Q: The target is a PIN domain-containing protein from Pseudomonadota: MKGYLLDTNYLIYLADPNANPTKKAEVLQDLALKLEDPETLLFLTPLIRYEVLRGVEWDNIEKLNTLKSALKAFQTIDINDDIADLARNLFRLDKANQKNGSKKVIEKYQFDMFHFATAKENDLEILSKDRDMTAIENLFKKI
The starting nanobody, numbered sequentially along its chain, is: QVQLVESGGGLVQPGRSLRLSCAASGYDGMIFNMAWYRQAPGKQRELVASILLDDTTKYADSVKGRFTISRDNGKNTVYLQMNSLKPEDTAVYYCNVNNQNYWGQGTQVTVSS

The two are predicted to dock like this:
């Protein structure tokens, strides 16, 4: 049984009719390969749902409804205490690295830390487009 | 409540054709993928054919050129046209939506002389 966590950009390319057609085709083809296995499971979280939907303009109801319909196609994993604790430790370790002379602040990675933690605690692979989890993976190796 | 109803199976001689239909009801989401799977006794369920939102299709090697998947998006219905049937096509055929864990009872296809 293979489980995947779909991140924000992957979902947007899949569901938005006005998305870049080359990127959309790449996402659709990748999804088709995953779905060759009948035991494949596809998940999102309330945080991923928030990220996908928050970018829709207030008065663009058609786009909002299109994206909401797409998100119903996937199962939801709740963010529990174990996920939050792992995300917290990733954040704390990164902050400690800043005290050791690092100038980088991983505030932009706060949601990605939760996505990584969700995938790790549920033994999932993250499906993403144009996103690199390498920095968070390296933090995880030091925990 | 999601319900998947497969139909169109039966007992046929080798070389003949069958057309399977599957109606999905109660599904409250965007359909990105509709697919046919089959399961012979003692074997794992295997993908036969799939059709994506953009009408891209995929087929198992064993059925290419003989089977055709199609859909009617207005009715959430997927079809499988099965031509040149062989005894090895004998199985219970199931449809599926978005690879989710919702399965109907399936429809039996038996190819036998």
């Amino acid at each position: 049984m293979k489980g995947y966590l779909l991140d924000t950009n992957y979902l947007i390319y899949l569901a938005d009719p006005n998305a870049n057609p080359t990127k959309k085709a790449e996402v659709l083809q990748d999804l088709a390969l995953k779905l060759e296995d009948p035991e494949t499971l596809l998940f999102l979280t309330p945080l991923i749902r928030y990220e996908v939907l928050r970018g829709v303009e207030w008065d663009n109801i058609e786009k909002l409804n299109t994206l909401k319909s797409a998100l119903k196609a996937f199962q939801t994993i709740d963010i529990n205490d174990d996920i939050a604790d792992l995300a917290r430790n990733l954040f704390r370790l990164d902050k400690a690295n800043q005290k050791n002379g690092s100038k980088k602040v991983i505030e932009k990675y706060q949601f990605d830390m939760f996505h990584f933690a969700t995938a790790k605690e549920n033994d999932l692979e993250i499906l993403s487009k144009d996103r690199d989890m390498t920095a968070i993976e390296n933090l995880f190796k030091k925990i | 409540q999601v319900q998947l109803v497969e139909s169109g199976g039966g007992l046929v001689q080798p070389g003949r054709s069958l057309r399977l239909s599957c109606a999905a009801s109660g599904y409250d989401g965007m359909i990105f993928n509709m697919a046919w799977y089959r399961q012979a006794p003692g074997k794992q369920r295997e993908l036969v054919a799939s059709i994506l939102l953009d009408d891209t299709t995929k087929y198992a090697d064993s059925v290419k050129g003989r089977f055709t998947i199609s859909r009617d998006n207005g009715k959430n219905t997927v079809y499988l046209q099965m031509n040149s049937l062989k005894p090895e096509d004998t199985a219970v055929y199931y449809c599926n939506v978005n690879n989710q864990n919702y399965w109907g009872q399936g429809t039996q296809v038996t190819v036998s002389s």

A: All structures and outcomes here are computed rather than measured, with each change judged by how its predicted interface scores.

Q: What does Phe32Arg do in the binder's CDR1?

A: Phe32 rests against the target's Leu14, Ala70, Ala73 and Phe74. With arginine, the modelled interface deteriorates sharply. No reliable placement emerges, probably because this hydrophobic patch cannot accommodate a charge.

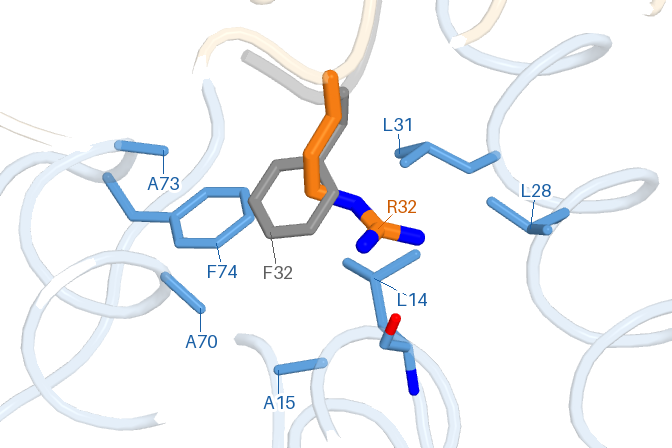
Phe32Arg on the parent's pose near target Leu14 and Phe74, with the old side chain gray, the new orange and the target's residues blue. Throughout, dashed lines are the polar contacts of just the one model drawn; the text goes by what most predictions agree on, which may be fewer bonds.

Q: And Lys58Thr, in CDR2?

A: Lys58 touches target Ala32 and forms a salt bridge with Glu36. The variant scores about level with the parent sequence. Threonine makes no lasting contact and a few others fade, so the salt bridge seems dispensable.

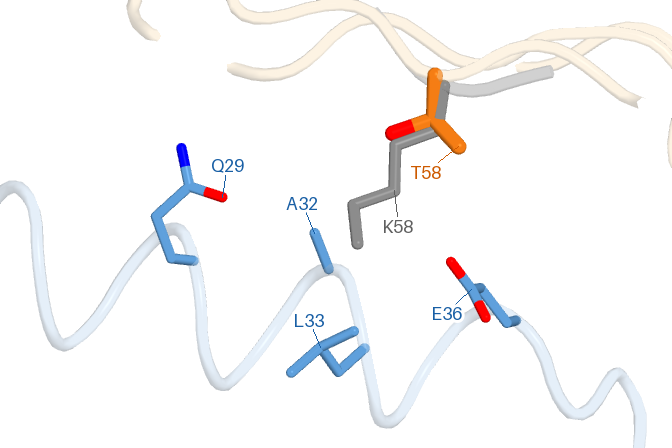
Lys58Thr beside target Ala32 and Glu36.

Q: What about Tyr27Val, in CDR1?

A: Tyr27 only grazes target Lys72 and Ala73. The modelled interface holds steady. Valine has no consistent partner, and although nearby contacts rearrange, the ring appears to contribute little.

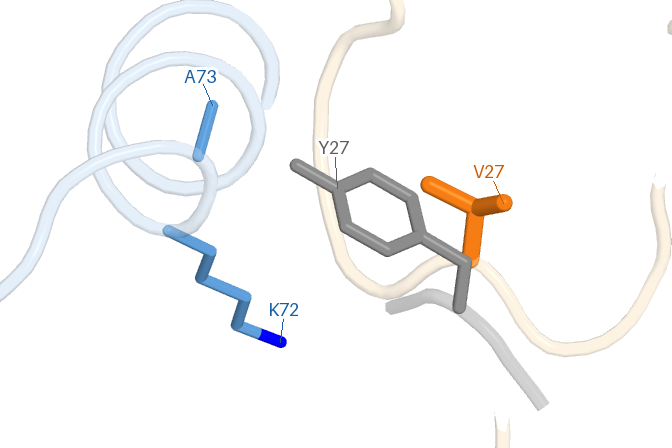
Tyr27Val near target Lys72 and Ala73.

Q: How does Phe32Pro fare?

A: This removes the ring lying against the target's Leu14 and Phe74 patch. It scores far below the parent sequence, with no dependable pose. Proline is nonpolar, but probably cannot fill that space and may distort the loop.

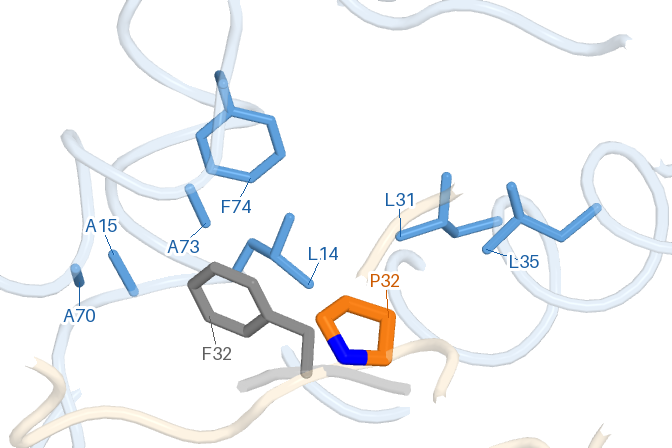
Phe32Pro amid target Leu14, Ala70, Ala73 and Phe74.

Q: What happens with Asp28Asn, in CDR1?

A: Asp28 leans on target Lys72 and pairs with its charge. Neutralizing it leaves the score about the same. Asparagine instead makes a hydrogen bond involving backbone with target Ser69, which may offset the lost salt bridge.

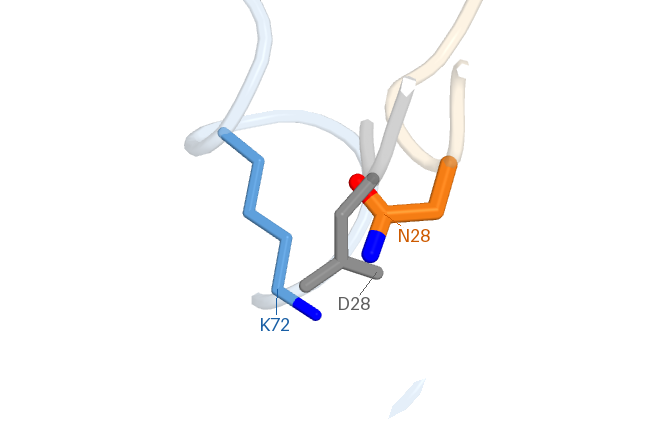
Asp28Asn beside target Lys72.

Q: And Asp54Arg, in CDR2?

A: Asp54 sits against target Leu28. The modelled interface deteriorates, and the binder's position becomes uncertain. A long, positive side chain may fit poorly on this lysine-bearing helix, though no contacts confirm that.

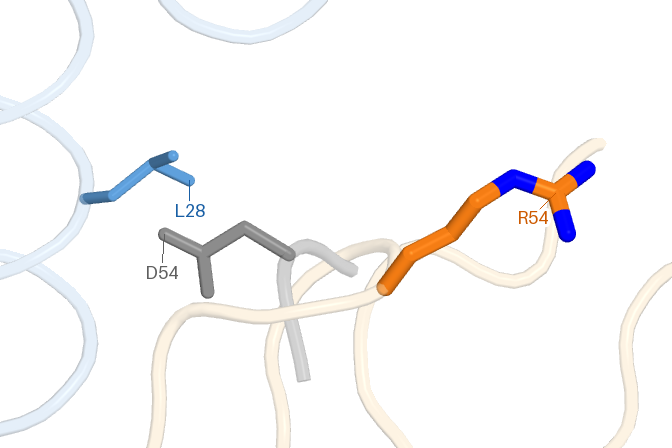
Asp54Arg beside target Leu28.

Q: What does Tyr27Pro do?

A: It replaces the tyrosine that brushes target Lys72 and Ala73, and scores on a par with the parent sequence. The pose shifts, bringing proline against target Ser69 and Ala70. Binder Met30 gains target Leu14, Ala15 and Phe74 but loses its hydrogen bonds to Ser69, and binder Asp28 loses its salt bridge. Gains and losses apparently cancel.

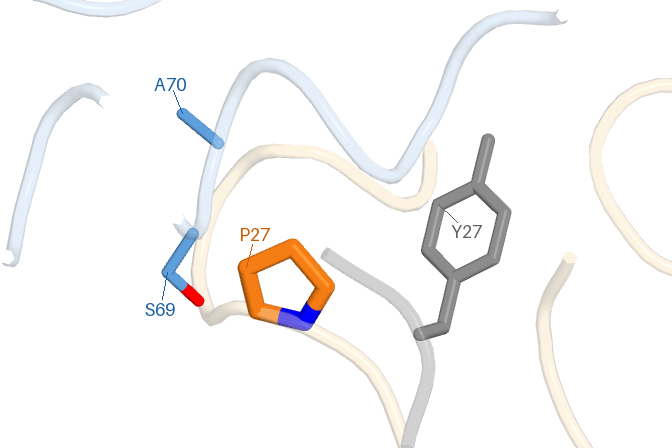
Tyr27Pro near target Ser69 and Ala70, with the old binder laid onto the new pose.

Q: And Phe32Ser?

A: Here a small polar group replaces the ring touching target Leu14, Ala70, Ala73 and Phe74. The modelled interface deteriorates greatly, leaving no trustworthy pose. Together with arginine and proline, this suggests the patch needs hydrophobic bulk.

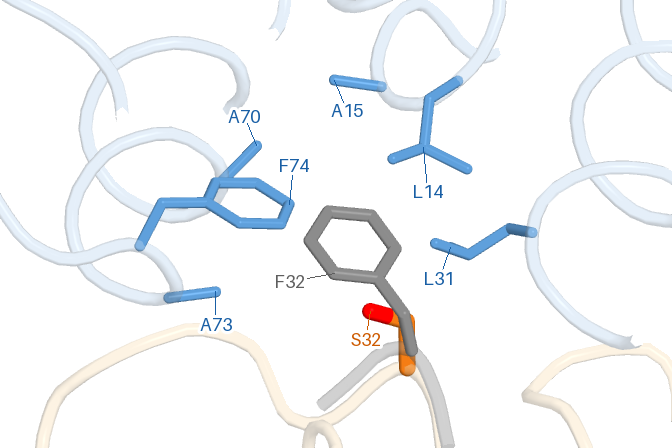
Phe32Ser on the parent's pose, near target Leu14 and Phe74.

Q: What about Tyr27Gln?

A: Tyrosine's light touch on target Lys72 and Ala73 is again at stake. The score is essentially unchanged. Glutamine finds no regular partner, consistent with a tolerant position at the rim.

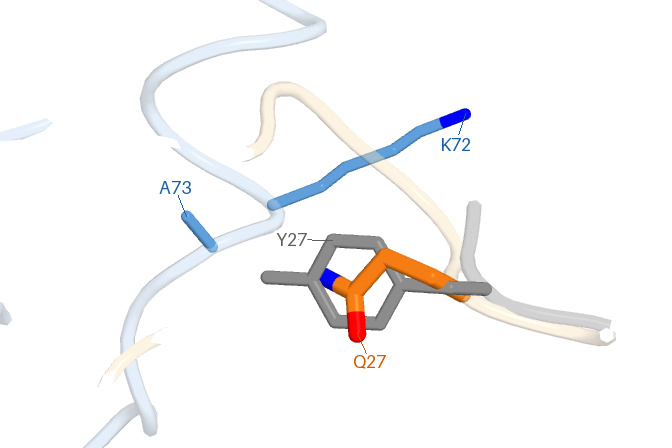
Tyr27Gln near target Lys72 and Ala73.

Q: How does Asn99Arg fare in CDR3?

A: Asn99 meets target Leu35 and Pro38 and hydrogen-bonds to the backbone of Thr40. Arginine scores below the parent sequence. The pose is unresolved, perhaps because so large a residue crowds this target loop.

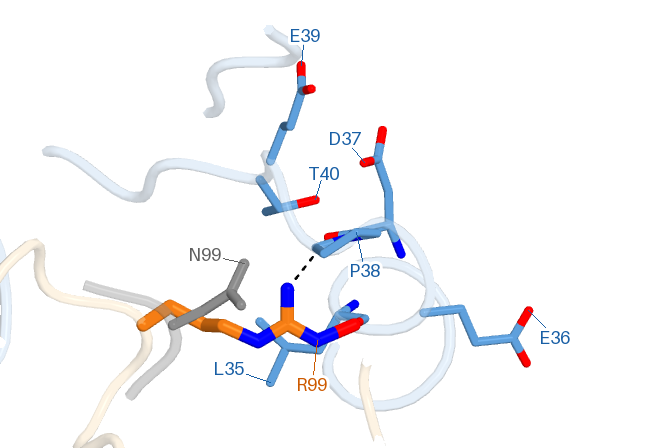
Asn99Arg beside target Leu35, Pro38 and Thr40.

Q: What happens with Lys58Leu?

A: The lysine touches target Ala32 and bridges to Glu36. With leucine, the modelled interface improves, and this becomes the parent sequence. Leucine keeps the Ala32 contact that threonine loses. A nonpolar side chain long enough to reach that alanine seems to suit it better than a charged one.

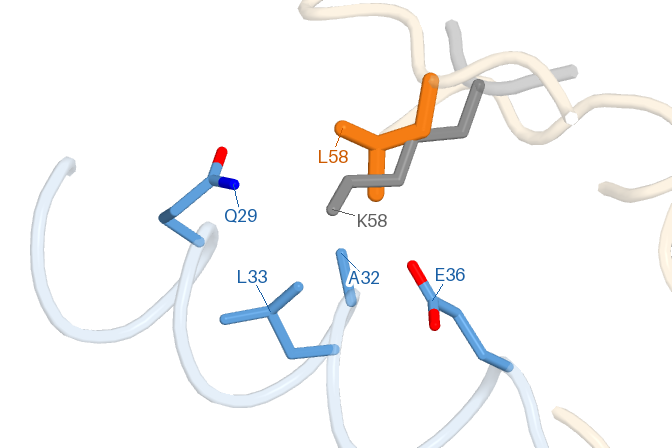
Lys58Leu beside target Ala32 and Glu36.

Q: And Gly29Phe, in CDR1?

A: Gly29 skims target Ser69 and Lys72. The variant scores much like the parent sequence, which stays. The ring reaches target Lys72 and Ala73 while binder Asp28 stops leaning on Lys72, so it may simply trade contacts.

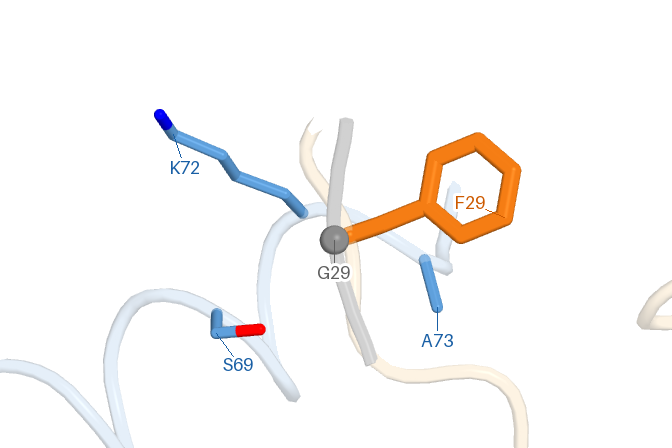
Gly29Phe near target Ser69, Lys72 and Ala73.

Q: What does Met30Trp do in the same loop?

A: Met30 touches target Ala70, and its backbone hydrogen-bonds with Ser69. The modelled interface deteriorates. No settled pose is found, possibly because the rigid indole cannot fit where flexible methionine does.

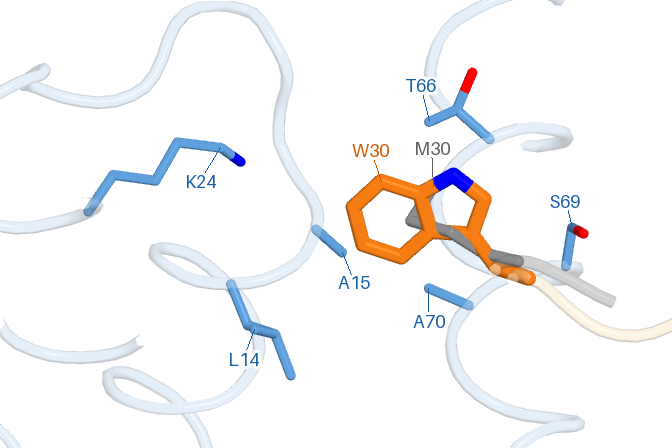
Met30Trp near target Ser69 and Ala70.

Q: What about Gln100Met, in CDR3?

A: Gln100 hydrogen-bonds to the backbone of target Ala73. Methionine scores far above the parent sequence and is carried forward alongside Leu58. It has no stable contact itself, but binder Phe32 gains target Leu28 and Leu31, and framework Arg45 reaches target Pro38. The binder may seat better, though the contacts do not fully explain so large a gain.

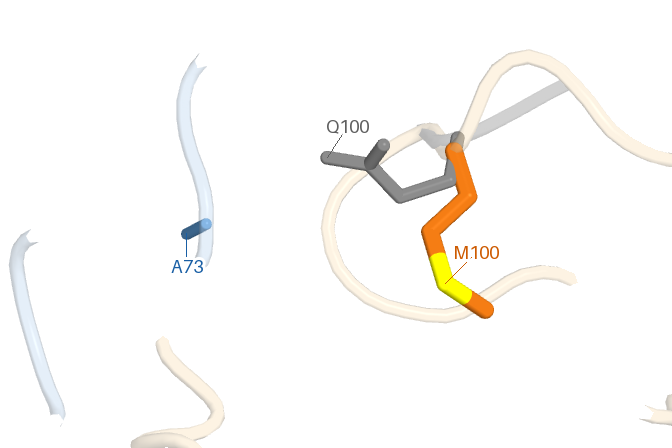
Gln100Met beside target Ala73.

Q: And Asn99Gly?

A: Asn99 now touches target Leu35 and Pro38 and hydrogen-bonds to the backbones of Pro38 and Thr40. The modelled interface improves, so glycine joins the parent sequence. It only brushes Leu35 and Thr40, while binder Met100 settles against target Ala73. Given arginine's result, extra room or flexibility here probably matters more than those bonds.

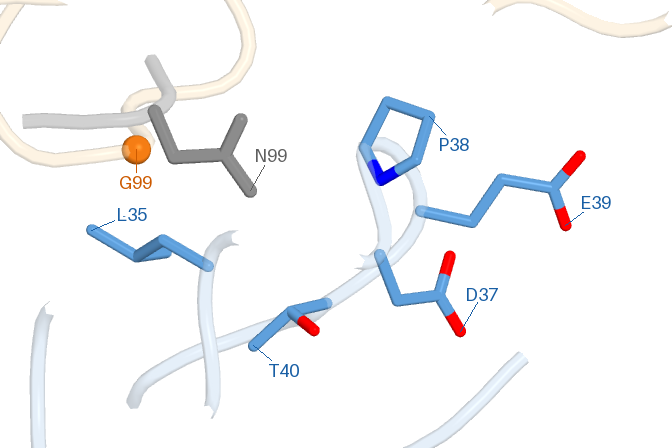
Asn99Gly beside target Leu35, Pro38 and Thr40.

Q: How does Leu52Met fare in CDR2?

A: Leu52 lies against target Leu28 and Ala32. The variant scores below the parent sequence and is dropped. Methionine keeps both contacts and adds target Leu31, but binder Phe32 loses target Leu28 and binder Tyr27 loses Lys72. The longer side chain may disturb the surrounding fit.

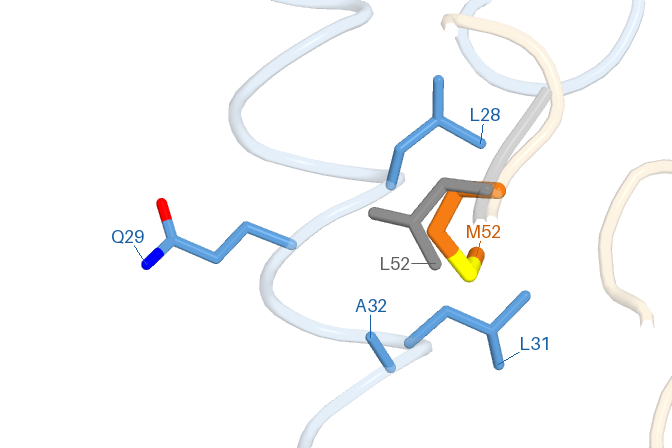
Leu52Met beside target Leu28, Leu31 and Ala32.

Q: Which design is best overall?

A: The one combining Lys58Leu, Asn99Gly and Gln100Met, which scores far above the start and has a confidently predicted interface: QVQLVESGGGLVQPGRSLRLSCAASGYDGMIFNMAWYRQAPGKQRELVASILLDDTTLYADSVKGRFTISRDNGKNTVYLQMNSLKPEDTAVYYCNVNGMNYWGQGTQVTVSS

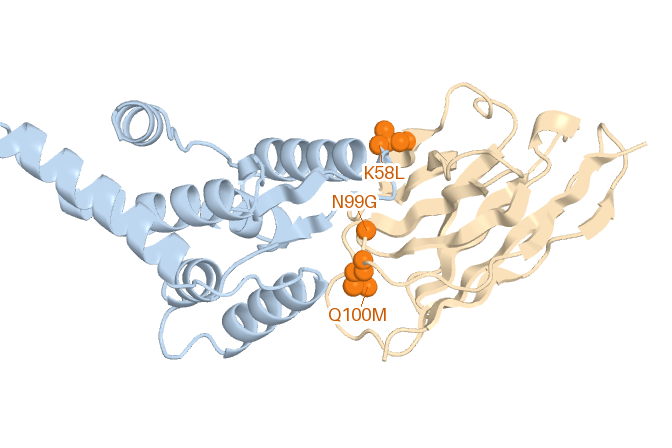
The final complex, with the target pale blue, the binder pale orange and the changed side chains as orange spheres.

Q: What does this target want from a binder?

A: The predictions favor hydrophobic cover for its helices. Binder Phe32 is central, meeting target Leu14, Leu28, Ala70, Ala73 and Phe74, with Met30 alongside on Ala15 and Ala70. Binder Leu52 covers target Leu28 and Ala32, and Leu58 also meets Ala32. In CDR3, glycine is favored at 99 and methionine at 100, beside target Ala73. Framework Tyr37, Arg45 and Trp103 meet target Pro38, although no round changes them.

Binder positions 27 to 29 tolerate the changes tried, and neither salt bridge, to target Glu36 or Lys72, looks essential. The predictions disfavor tryptophan at binder position 30, methionine at 52, arginine at 54 or 99, and above all a small or charged replacement for Phe32.